# An antibody Fv against a HicB-like antitoxin domain

The starting design is an antibody Fv directed at a bacterial protein containing a HicB-like antitoxin domain. All structures and binding effects described here come from computation rather than measurement.

Target sequence: MKFTIEVDQEIDGRWIAEILEIPGVLKYGNSQHEAIAQAEALALRVLAERIEEGEQLVEPISITFAA

Starting design: VH: QITLKESGPTLVKPTQTLTLTCTFSGFSLVLDNAGVSWIRQPPGKALEWLASIHVANEKYNNPSLKSRLTVTKDTSKNQVVLTMTNMDPVDTATYYCARGEVSYRYGLRFSIWGQGTLVTVSS VL: DIQMTQSPSSLSTSVGDRVTITCRASQDIRNYLAWYQQKPGKAPKLLIYAADNLESGVASRFSGSGSGTDFTFTISSLQPEDVATYFCQQWDIGAVTFGQGTKLEIK

The predicted pose of the binder on its target:
């Protein structure tokens, strides 16, 4: 499965990253790299929760983050 | 159809801990990329956001109340629980739970609300 | 933390009139502002989100505009059923603040 990262810088200098395929997966960071890493980590936790609650993914599981 | 309903005590004494349960249906806090938030309204006053819980146990608390609040979810029961410690008469309010949606494009909005429950704090 | 200043605090006007309510944020909140209607004894109802997006099922006489710090909510032609209190709501980094409300009445 493939996730799209959008990243932007706010007027106050903070960075924001969002995973478009999962609305509400968005994170702020003090750098672009930090914001992206935080959004990716949250997306992985969302997938883990969905698997634990019974979602069946096609195996082998492949996860790609693309900007 | 999406619904939310608040339940819990309507009268608590000062210093006691309040526990409220939000029972919802028509959406999933795991599959639907939605959150549940607690918002209160003292009689005749403004709404005050308390806490939110989103997918993957992402939690947010009102900074001014942070030490008093705990929010948890039970996905098997479609429930979110708010615990608020050290209640005081100024905490007398109608307590709502609401379904929240957030994105970078649209920000945060509360699309569907429960009917609310009045909690009175008095001796 | 962000303060929301809503004006006026109350407004009395006639059926068919144009109604304008404003919210001002203490700092830039982009378009992250929603408007709610609340009738006595009822929960708030979402009308407008992201400053100018009409919620599904909401009448087209309601609209919103603005960005940054200054936001406006408009009822193009007031109807009897629009008697309510109206609140704005902002969002910033997981925190939420509501305006103090505008009580709208028909004279």
């Amino acid at each position: 499965m493939k996730f799209t990262i959008e990243v932007d810088q706010e007027i106050d200098g903070r960075w924001i990253a969002e995973i478009l395929e999962i609305p509400g997966v968005l994170k702020y960071g003090n750098s672009q790299h930090e914001a992206i890493a935080q959004a990716e980590a949250l997306a992985l936790r969302v997938l883990a929760e969905r698997i634990e609650e019974g979602e069946q993914l096609v195996e082998p599981i492949s996860i790609t983050f693309a900007a | 159809q999406i619904t939310l309903k608040e339940s819990g005590p309507t009268l608590v004494k000062p210093t006691q801990t309040l526990t409220l349960t939000c029972t919802f249906s028509g959406f999933s806090l795991v599959l639907d990329n939605a959150g549940v938030s607690w918002i209160r309204q003292p009689p005749g006053k403004a709404l005050e956001w308390l806490a939110s819980i989103h997918v993957a146990n992402e939690k947010y608390n009102n900074p001014s109340l942070k030490s008093r609040l705990t929010v948890t979810k039970d996905t098997s029961k479609n429930q979110v629980v708010l615990t608020m410690t050290n209640m005081d008469p100024v905490d007398t309010a109608t307590y709502y739970c609401a379904r929240g949606e957030v994105s970078y494009r649209y920000g945060l909005r509360f699309s569907i609300w429960g009917q609310g429950t009045l909690v009175t704090v008095s001796s | 933390d962000i303060q929301m200043t809503q004006s006026p605090s109350s407004l009395s006007t006639s059926v068919g009139d144009r109604v304008t309510i404003t919210c001002r944020a203490s700092q830039d909140i982009r378009n992250y502002l929603a408007w709610y209607q609340q009738k006595p004894g009822k929960a708030p109802k979402l009308l407008i989100y992201a400053a100018d997006n009409l919620e599904s099922g909401v009448a087209s006489r309601f609209s919103g505009s603005g960005s940054g710090t200054d936001f406006t909510f408009t009822i193009s032609s007031l109807q009897p059923e629009d008697v309510a209190t109206y609140f704005c709501q902002q969002w910033d980094i997981g925190a939420v603040t509501f305006g103090q409300g505008t009580k709208l009445e028909i004279k």

Binder residues are marked HC (heavy chain) or LC (light chain), and unmarked residues belong to the target. Numbering is sequential along each chain.

The Fv spans a helix and a sheet of the target. Along the helix, HC V30 and HC L31 rest against R50, HC V55 and HC A56 cover V46, and HC E58 pairs with R45 and with K27 of the sheet. On the sheet, HC Y104 lies over D8 and I16, while LC R30 and LC D92 form salt bridges with E10 and R14, respectively.

Each mutant is made from the template, the best design so far. Its mutations are carried forward only if it becomes the new template.

## 1. HC V55N, HC A56L and HC S103D

For target binding, HC V55N, HC A56L and HC S103D together are predicted to be highly detrimental. In the template, HC V55 and HC A56 sit on the helix and HC S103 grazes E18. The mutant cannot be placed reliably on the target, so its contacts offer no explanation.

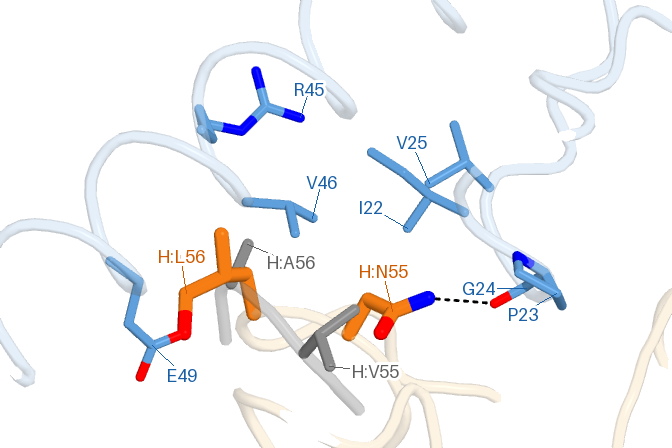
HC A56L and HC V55N near target R45, V46 and E49, with old side chains gray, new ones orange and target residues blue. Only one of the repeated predictions is pictured each time, with dashes for its possible hydrogen bonds; only those that persist from model to model count as bonds in the text.

## 2. HC V30Y

Of the template and the HC V30Y mutant, neither is predicted to be the better binder. Tyrosine lies against E49, R50 and E53 as valine does, and keeps the backbone hydrogen bond to R50, although HC N33 loses its bond to that arginine. The ring apparently finds no useful new surface.

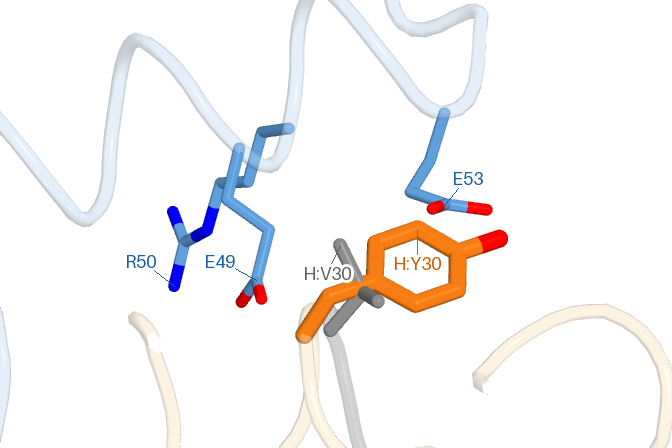
HC V30Y beside target E49, R50 and E53.

## 3. HC S103W and HC Y104K

Carrying HC S103W and HC Y104K, the Fv forms a modelled interaction that roughly matches the template's. Tryptophan reaches P23. Lysine gives up tyrosine's hydrogen bond to D8 for a salt bridge with E6 and still covers I16, so gains and losses may cancel.

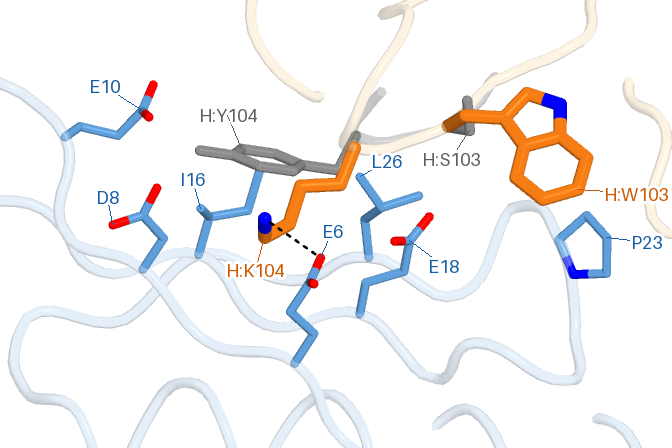
HC Y104K and HC S103W with target E6, D8, I16, E18 and P23.

## 4. HC N33F and HC V55N

With HC N33F and HC V55N, affinity is estimated to be close to the template's. Phenylalanine stays on I22 and P23 and replaces a hydrogen bond to R50 with packing, while HC L31 leaves R50. The new asparagine only skims V46. Added nonpolar contact at one position may offset its loss at the others.

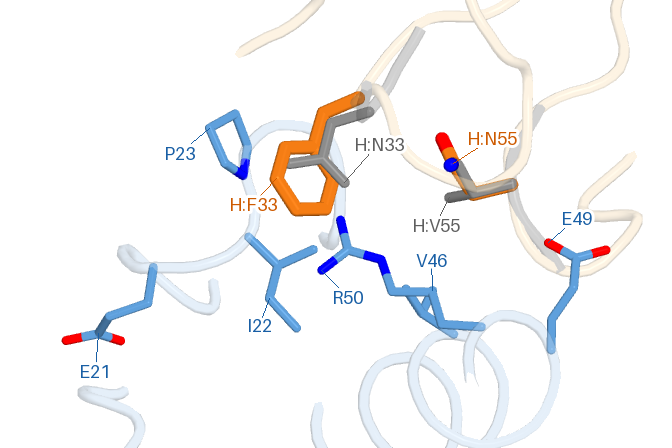
HC N33F and HC V55N with target I22, P23, V46 and R50.

## 5. LC I93E

Modelling indicates that LC I93E strengthens the interface. Isoleucine merely leans on R14 and Y28, whereas glutamate forms a salt bridge with R14 and keeps the Y28 contact. The benefit probably comes from offering arginine a complementary charge while retaining methylene groups for packing. Elsewhere, LC R30 gains a salt bridge with D8 and HC N33 loses its hydrogen bond to R50. This mutant becomes the template.

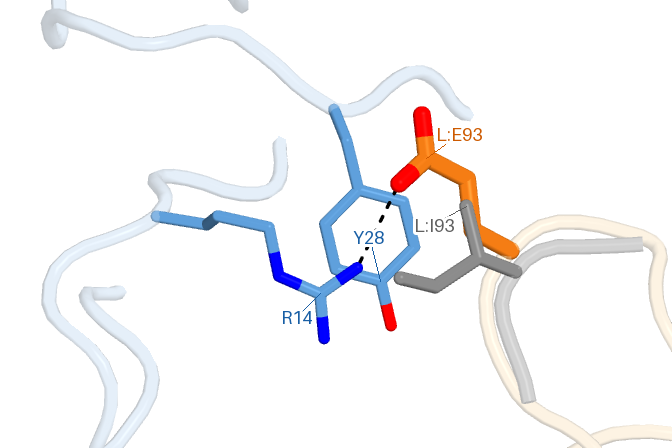
LC I93E beside target R14 and Y28.

## 6. HC E58Y, HC Y104A and LC D92V

The mutant with HC E58Y, HC Y104A and LC D92V is expected to bind far less tightly than the template. HC Y58 offers a hydrogen bond to K27 in place of salt bridges with K27 and R45. Alanine is too short to reach E6, D8 or I16, and valine cannot pair with R14. Any of these losses could contribute.

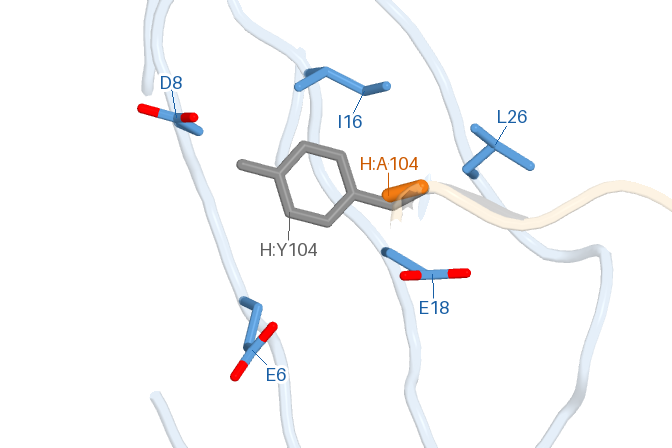
HC Y104A with target E6, D8, I16 and E18.

## 7. LC D92E

As far as binding goes, LC D92E is predicted to be detrimental. The salt bridge with R14 survives, but the longer side chain brings its carboxylate close to D12. Repulsion between these acids is a plausible cause, along with lost packing at G24, E6 and E10. Even a mutation that conserves charge changes where that charge sits.

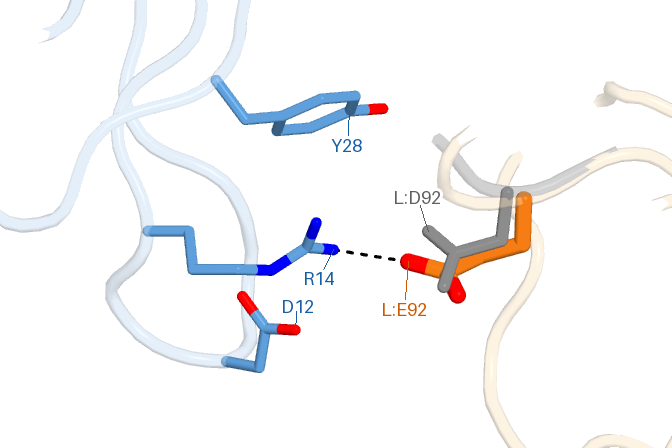
LC D92E with target D12, R14 and Y28.

## 8. HC L31F and HC G35Q

Between the template and the mutant with HC L31F and HC G35Q, the better predicted binder is the mutant. Phenylalanine lacks leucine's backbone hydrogen bond to R50 but extends its packing from R50 to E53, and HC H54 settles against G24. A flat ring plausibly suits the aliphatic stems of these charged helix residues. HC Q35 makes no lasting target contact, though it could act indirectly. Both mutations enter the template.

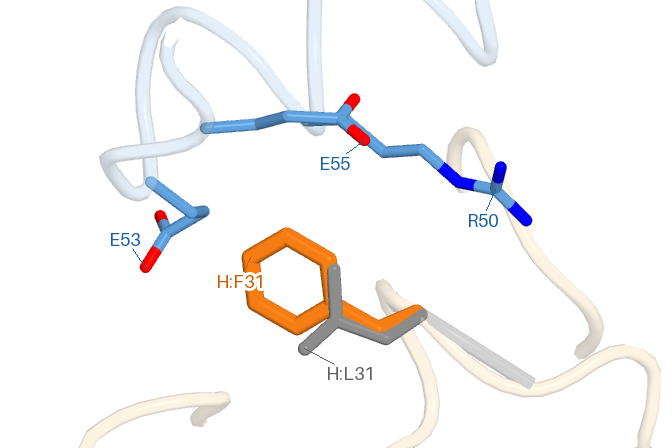
HC L31F beside target R50, E53 and E55.

## 9. HC Y104R, LC E93I and LC G94D

With HC Y104R, LC E93I and LC G94D, the computed interaction is weaker than the template's. Arginine pairs with D8 but no longer lies against E6 and E18. LC D94 picks up a salt bridge with R14, while those from LC positions 92 and 93 disappear. The relocated acid may be a poor substitute for the earlier arrangement.

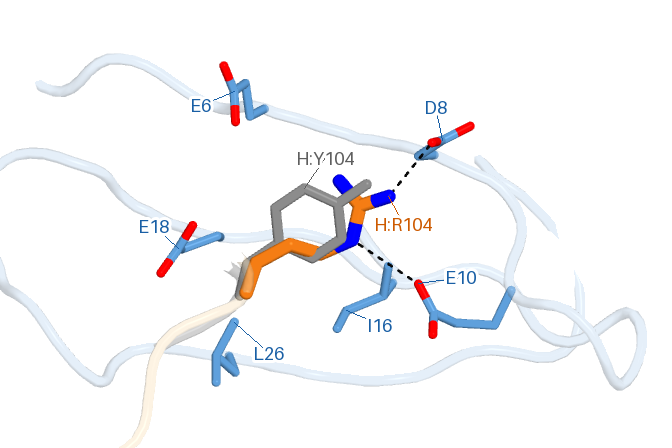
HC Y104R with target E6, D8, I16 and E18.

## 10. HC N33G and HC Y106E

The mutant bearing HC N33G and HC Y106E has an estimated affinity near that of the template. Glycine gives up most of asparagine's contact with I22 and P23, and HC V102 loses its backbone hydrogen bond to G24. HC position 106 has no steady target partner before or after. These contacts with the target loop appear dispensable.

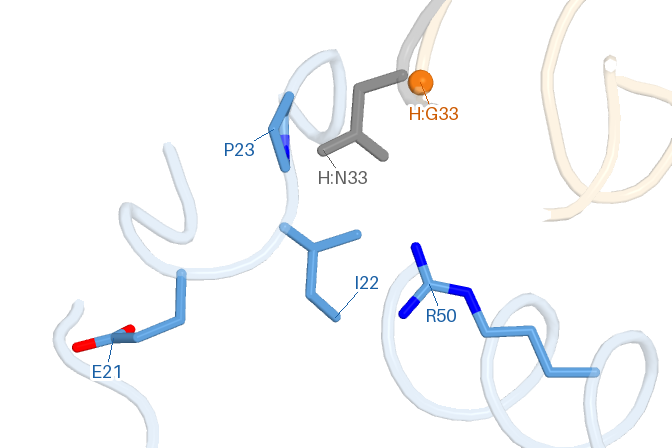
HC N33G near target I22, P23 and R50.

## 11. HC F31Y, HC V102M and HC Y104R

In the model, HC F31Y, HC V102M and HC Y104R leave the interface about as strong as before. Arginine forms salt bridges with E6 and D8, and methionine reaches L26, but HC Y31 holds R50 without phenylalanine's contact to E53. A gain on the sheet could be masked by a loss on the helix.

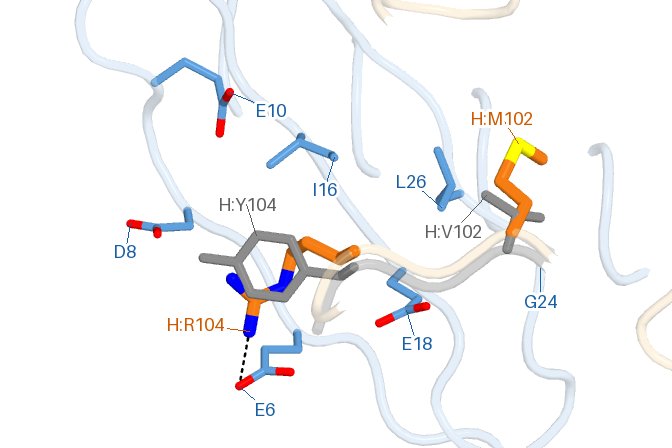
HC Y104R and HC V102M with target E6, D8, G24 and L26.

## 12. HC V55Y, HC A56H and LC D92Y

Given HC V55Y, HC A56H and LC D92Y, the Fv is expected to bind about as well as the template. HC Y55 hydrogen-bonds to the backbone of I22 and P23, and HC H56 to that of G24. LC Y92 trades the salt bridge with R14 for a hydrogen bond, and HC E58 loses its pairing with R45. The new backbone bonds may compensate for the lost ion pairs.

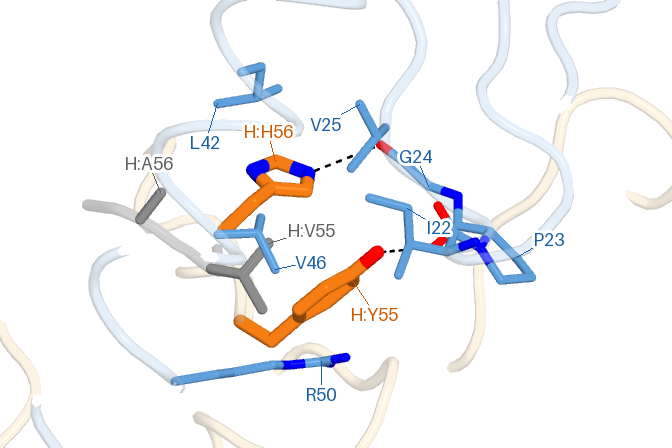
HC V55Y and HC A56H with target I22, P23, G24, L42 and V46.

## 13. HC F31E, HC N57G and LC R30D

Taken together, HC F31E, HC N57G and LC R30D are computed to be detrimental to binding. Glutamate only brushes R50, where phenylalanine covers R50 and E53. LC D30 replaces salt bridges to D8 and E10 with a like charge beside E10. HC position 57 remains marginal to E49, so lost packing and charge reversal seem the likelier causes.

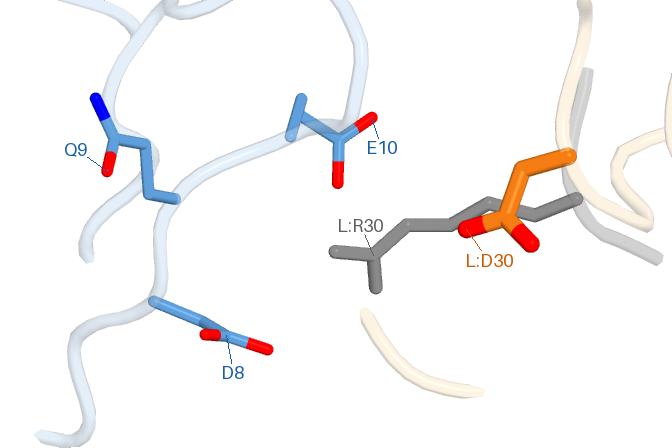
LC R30D beside target D8, Q9 and E10.

## 14. HC F31V and LC D92Y

Of the template and the mutant with HC F31V and LC D92Y, the template is predicted to bind far better. Valine makes a backbone hydrogen bond to R50 but loses the ring's packing. LC Y92 fails to engage R14, and LC E93 leaves Y28 and approaches D12. Since mutant 12 tolerates LC D92Y, its effect may depend on the accompanying mutations, or the valine may bear much of the cost.

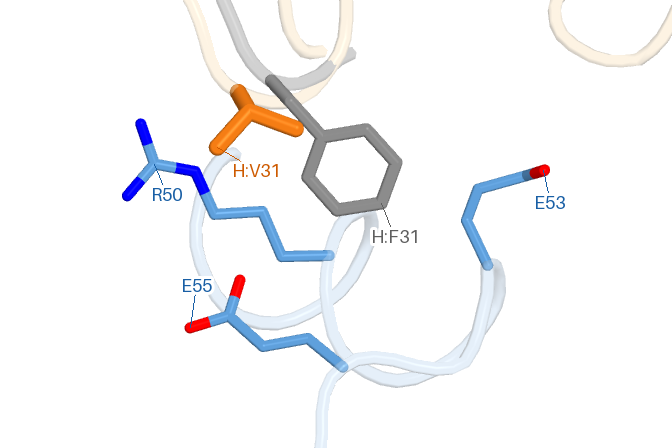
HC F31V beside target R50, E53 and E55.

## 15. HC E58Y and LC E93Q

Carrying HC E58Y and LC E93Q, the Fv forms a predicted interaction far weaker than the template's. Tyrosine still touches L42 and hydrogen-bonds to K27, and glutamine hydrogen-bonds to D12 and R14, but neither preserves its predecessor's ion pairing. Neutral partners seem inadequate at one or both of these basic sites.

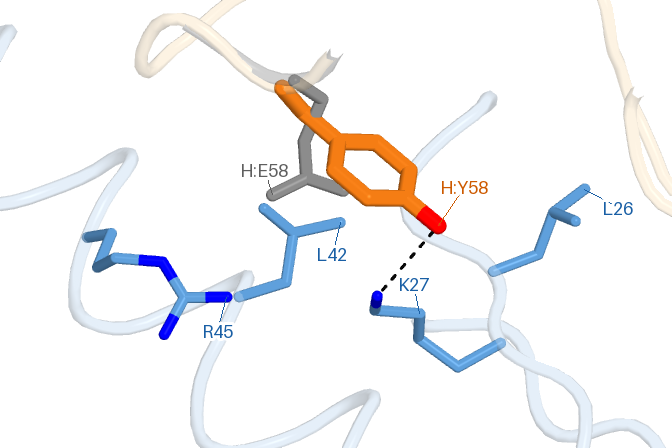
HC E58Y with target K27, L42 and R45.

## 16. HC N33G, HC Y104K and HC S111D

With HC N33G, HC Y104K and HC S111D, affinity is estimated to be higher than the template's. Lysine lies across I16 and E18 and now bridges both E6 and D8. Glycine loosens contact with the target loop, HC V102 lets go of G24, and HC D111 has no steady target contact.

The fuller charge pairing may help, but arginine pairs similarly in mutant 11 without a net gain. HC Y104K and HC N33G also occur in neutral mutants, so the credit belongs to the combination, which becomes the template.

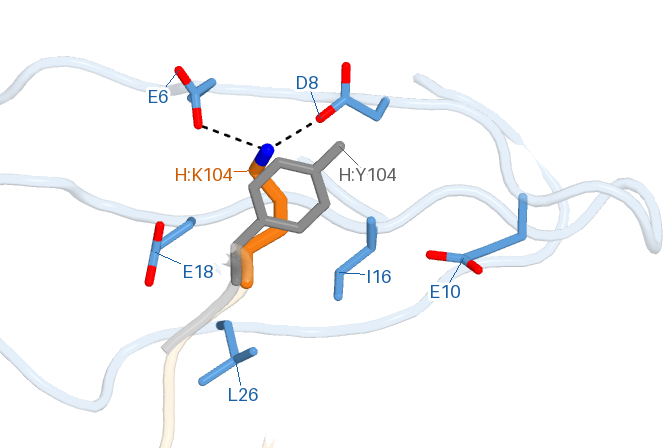
HC Y104K with target E6, D8, I16 and E18.

## 17. HC V30Y and LC E93W

The model has HC V30Y and LC E93W greatly weakening the interface. Tryptophan spreads over R14, I16 and L26 but forfeits the R14 salt bridge and the Y28 contact. Tyrosine reproduces valine's contacts, although HC F31 slips off E53. Because HC V30Y alone is neutral in an earlier template, removal of the acid is the more probable cause.

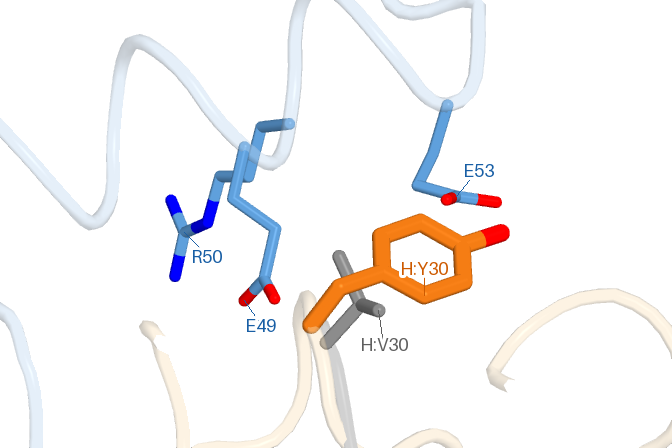
HC V30Y with target E49, R50 and E53.

## 18. HC H54M

The HC H54M mutant is expected to bind about as well as the template. Methionine rests on G24 just as histidine does, suggesting that this contact needs no imidazole chemistry. The template is unchanged.

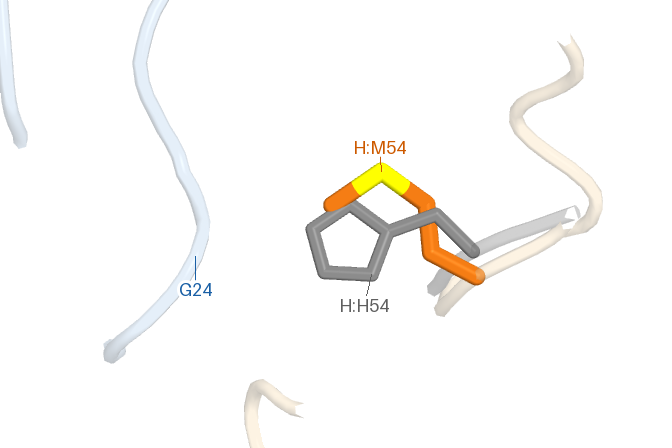
HC H54M beside target G24.

## What the target asks of a binder

The best design is mutant 16, which carries HC L31F, HC N33G, HC G35Q, HC Y104K, HC S111D and LC I93E. It is predicted to bind far better than the starting design, and its interface is modelled with confidence.

Final design: VH: QITLKESGPTLVKPTQTLTLTCTFSGFSLVFDGAQVSWIRQPPGKALEWLASIHVANEKYNNPSLKSRLTVTKDTSKNQVVLTMTNMDPVDTATYYCARGEVSKRYGLRFDIWGQGTLVTVSS VL: DIQMTQSPSSLSTSVGDRVTITCRASQDIRNYLAWYQQKPGKAPKLLIYAADNLESGVASRFSGSGSGTDFTFTISSLQPEDVATYFCQQWDEGAVTFGQGTKLEIK

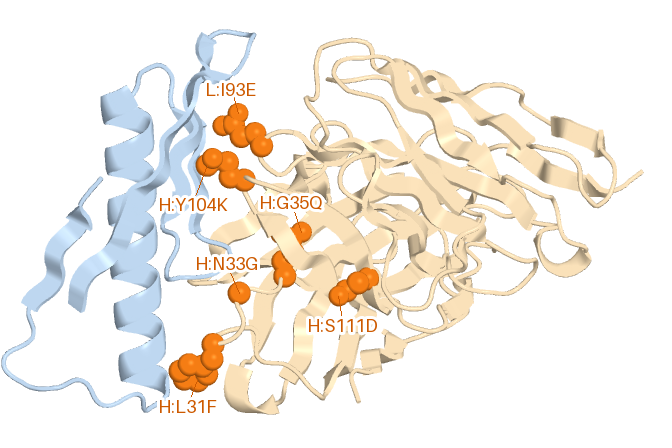
The whole final complex, with the target pale blue, the binder pale orange and side chains that differ from the start as orange spheres.

The predictions favor well-placed complementary charges. Acids face the target's basic residues: HC E58 meets K27 and R45, and LC D92 and LC E93 meet R14. Bases face its acidic strand: LC R30 meets E10, and HC K104 meets E6 and D8, although a positive charge at HC position 104 does not guarantee a gain. Only the preferences at LC positions 92 and 93 are isolated by single mutations.

On the helix, the favored design lays HC F31 over R50, E53 and E55, with compact nonpolar residues at HC positions 30, 55 and 56. Framework residues HC K73 and HC T75 supply polar partners for E49 and E53, while HC V102 and LC W91 cover L26 on the sheet. HC positions 30, 33 and 54 appear tolerant of substitution.

The predictions disfavor lengthening LC D92 toward D12 and replacing LC E93 with a neutral residue. They also disfavor combinations that remove the acid at HC position 58, reverse the charge of LC R30, cut HC position 104 back to alanine or take the aromatic ring from HC position 31.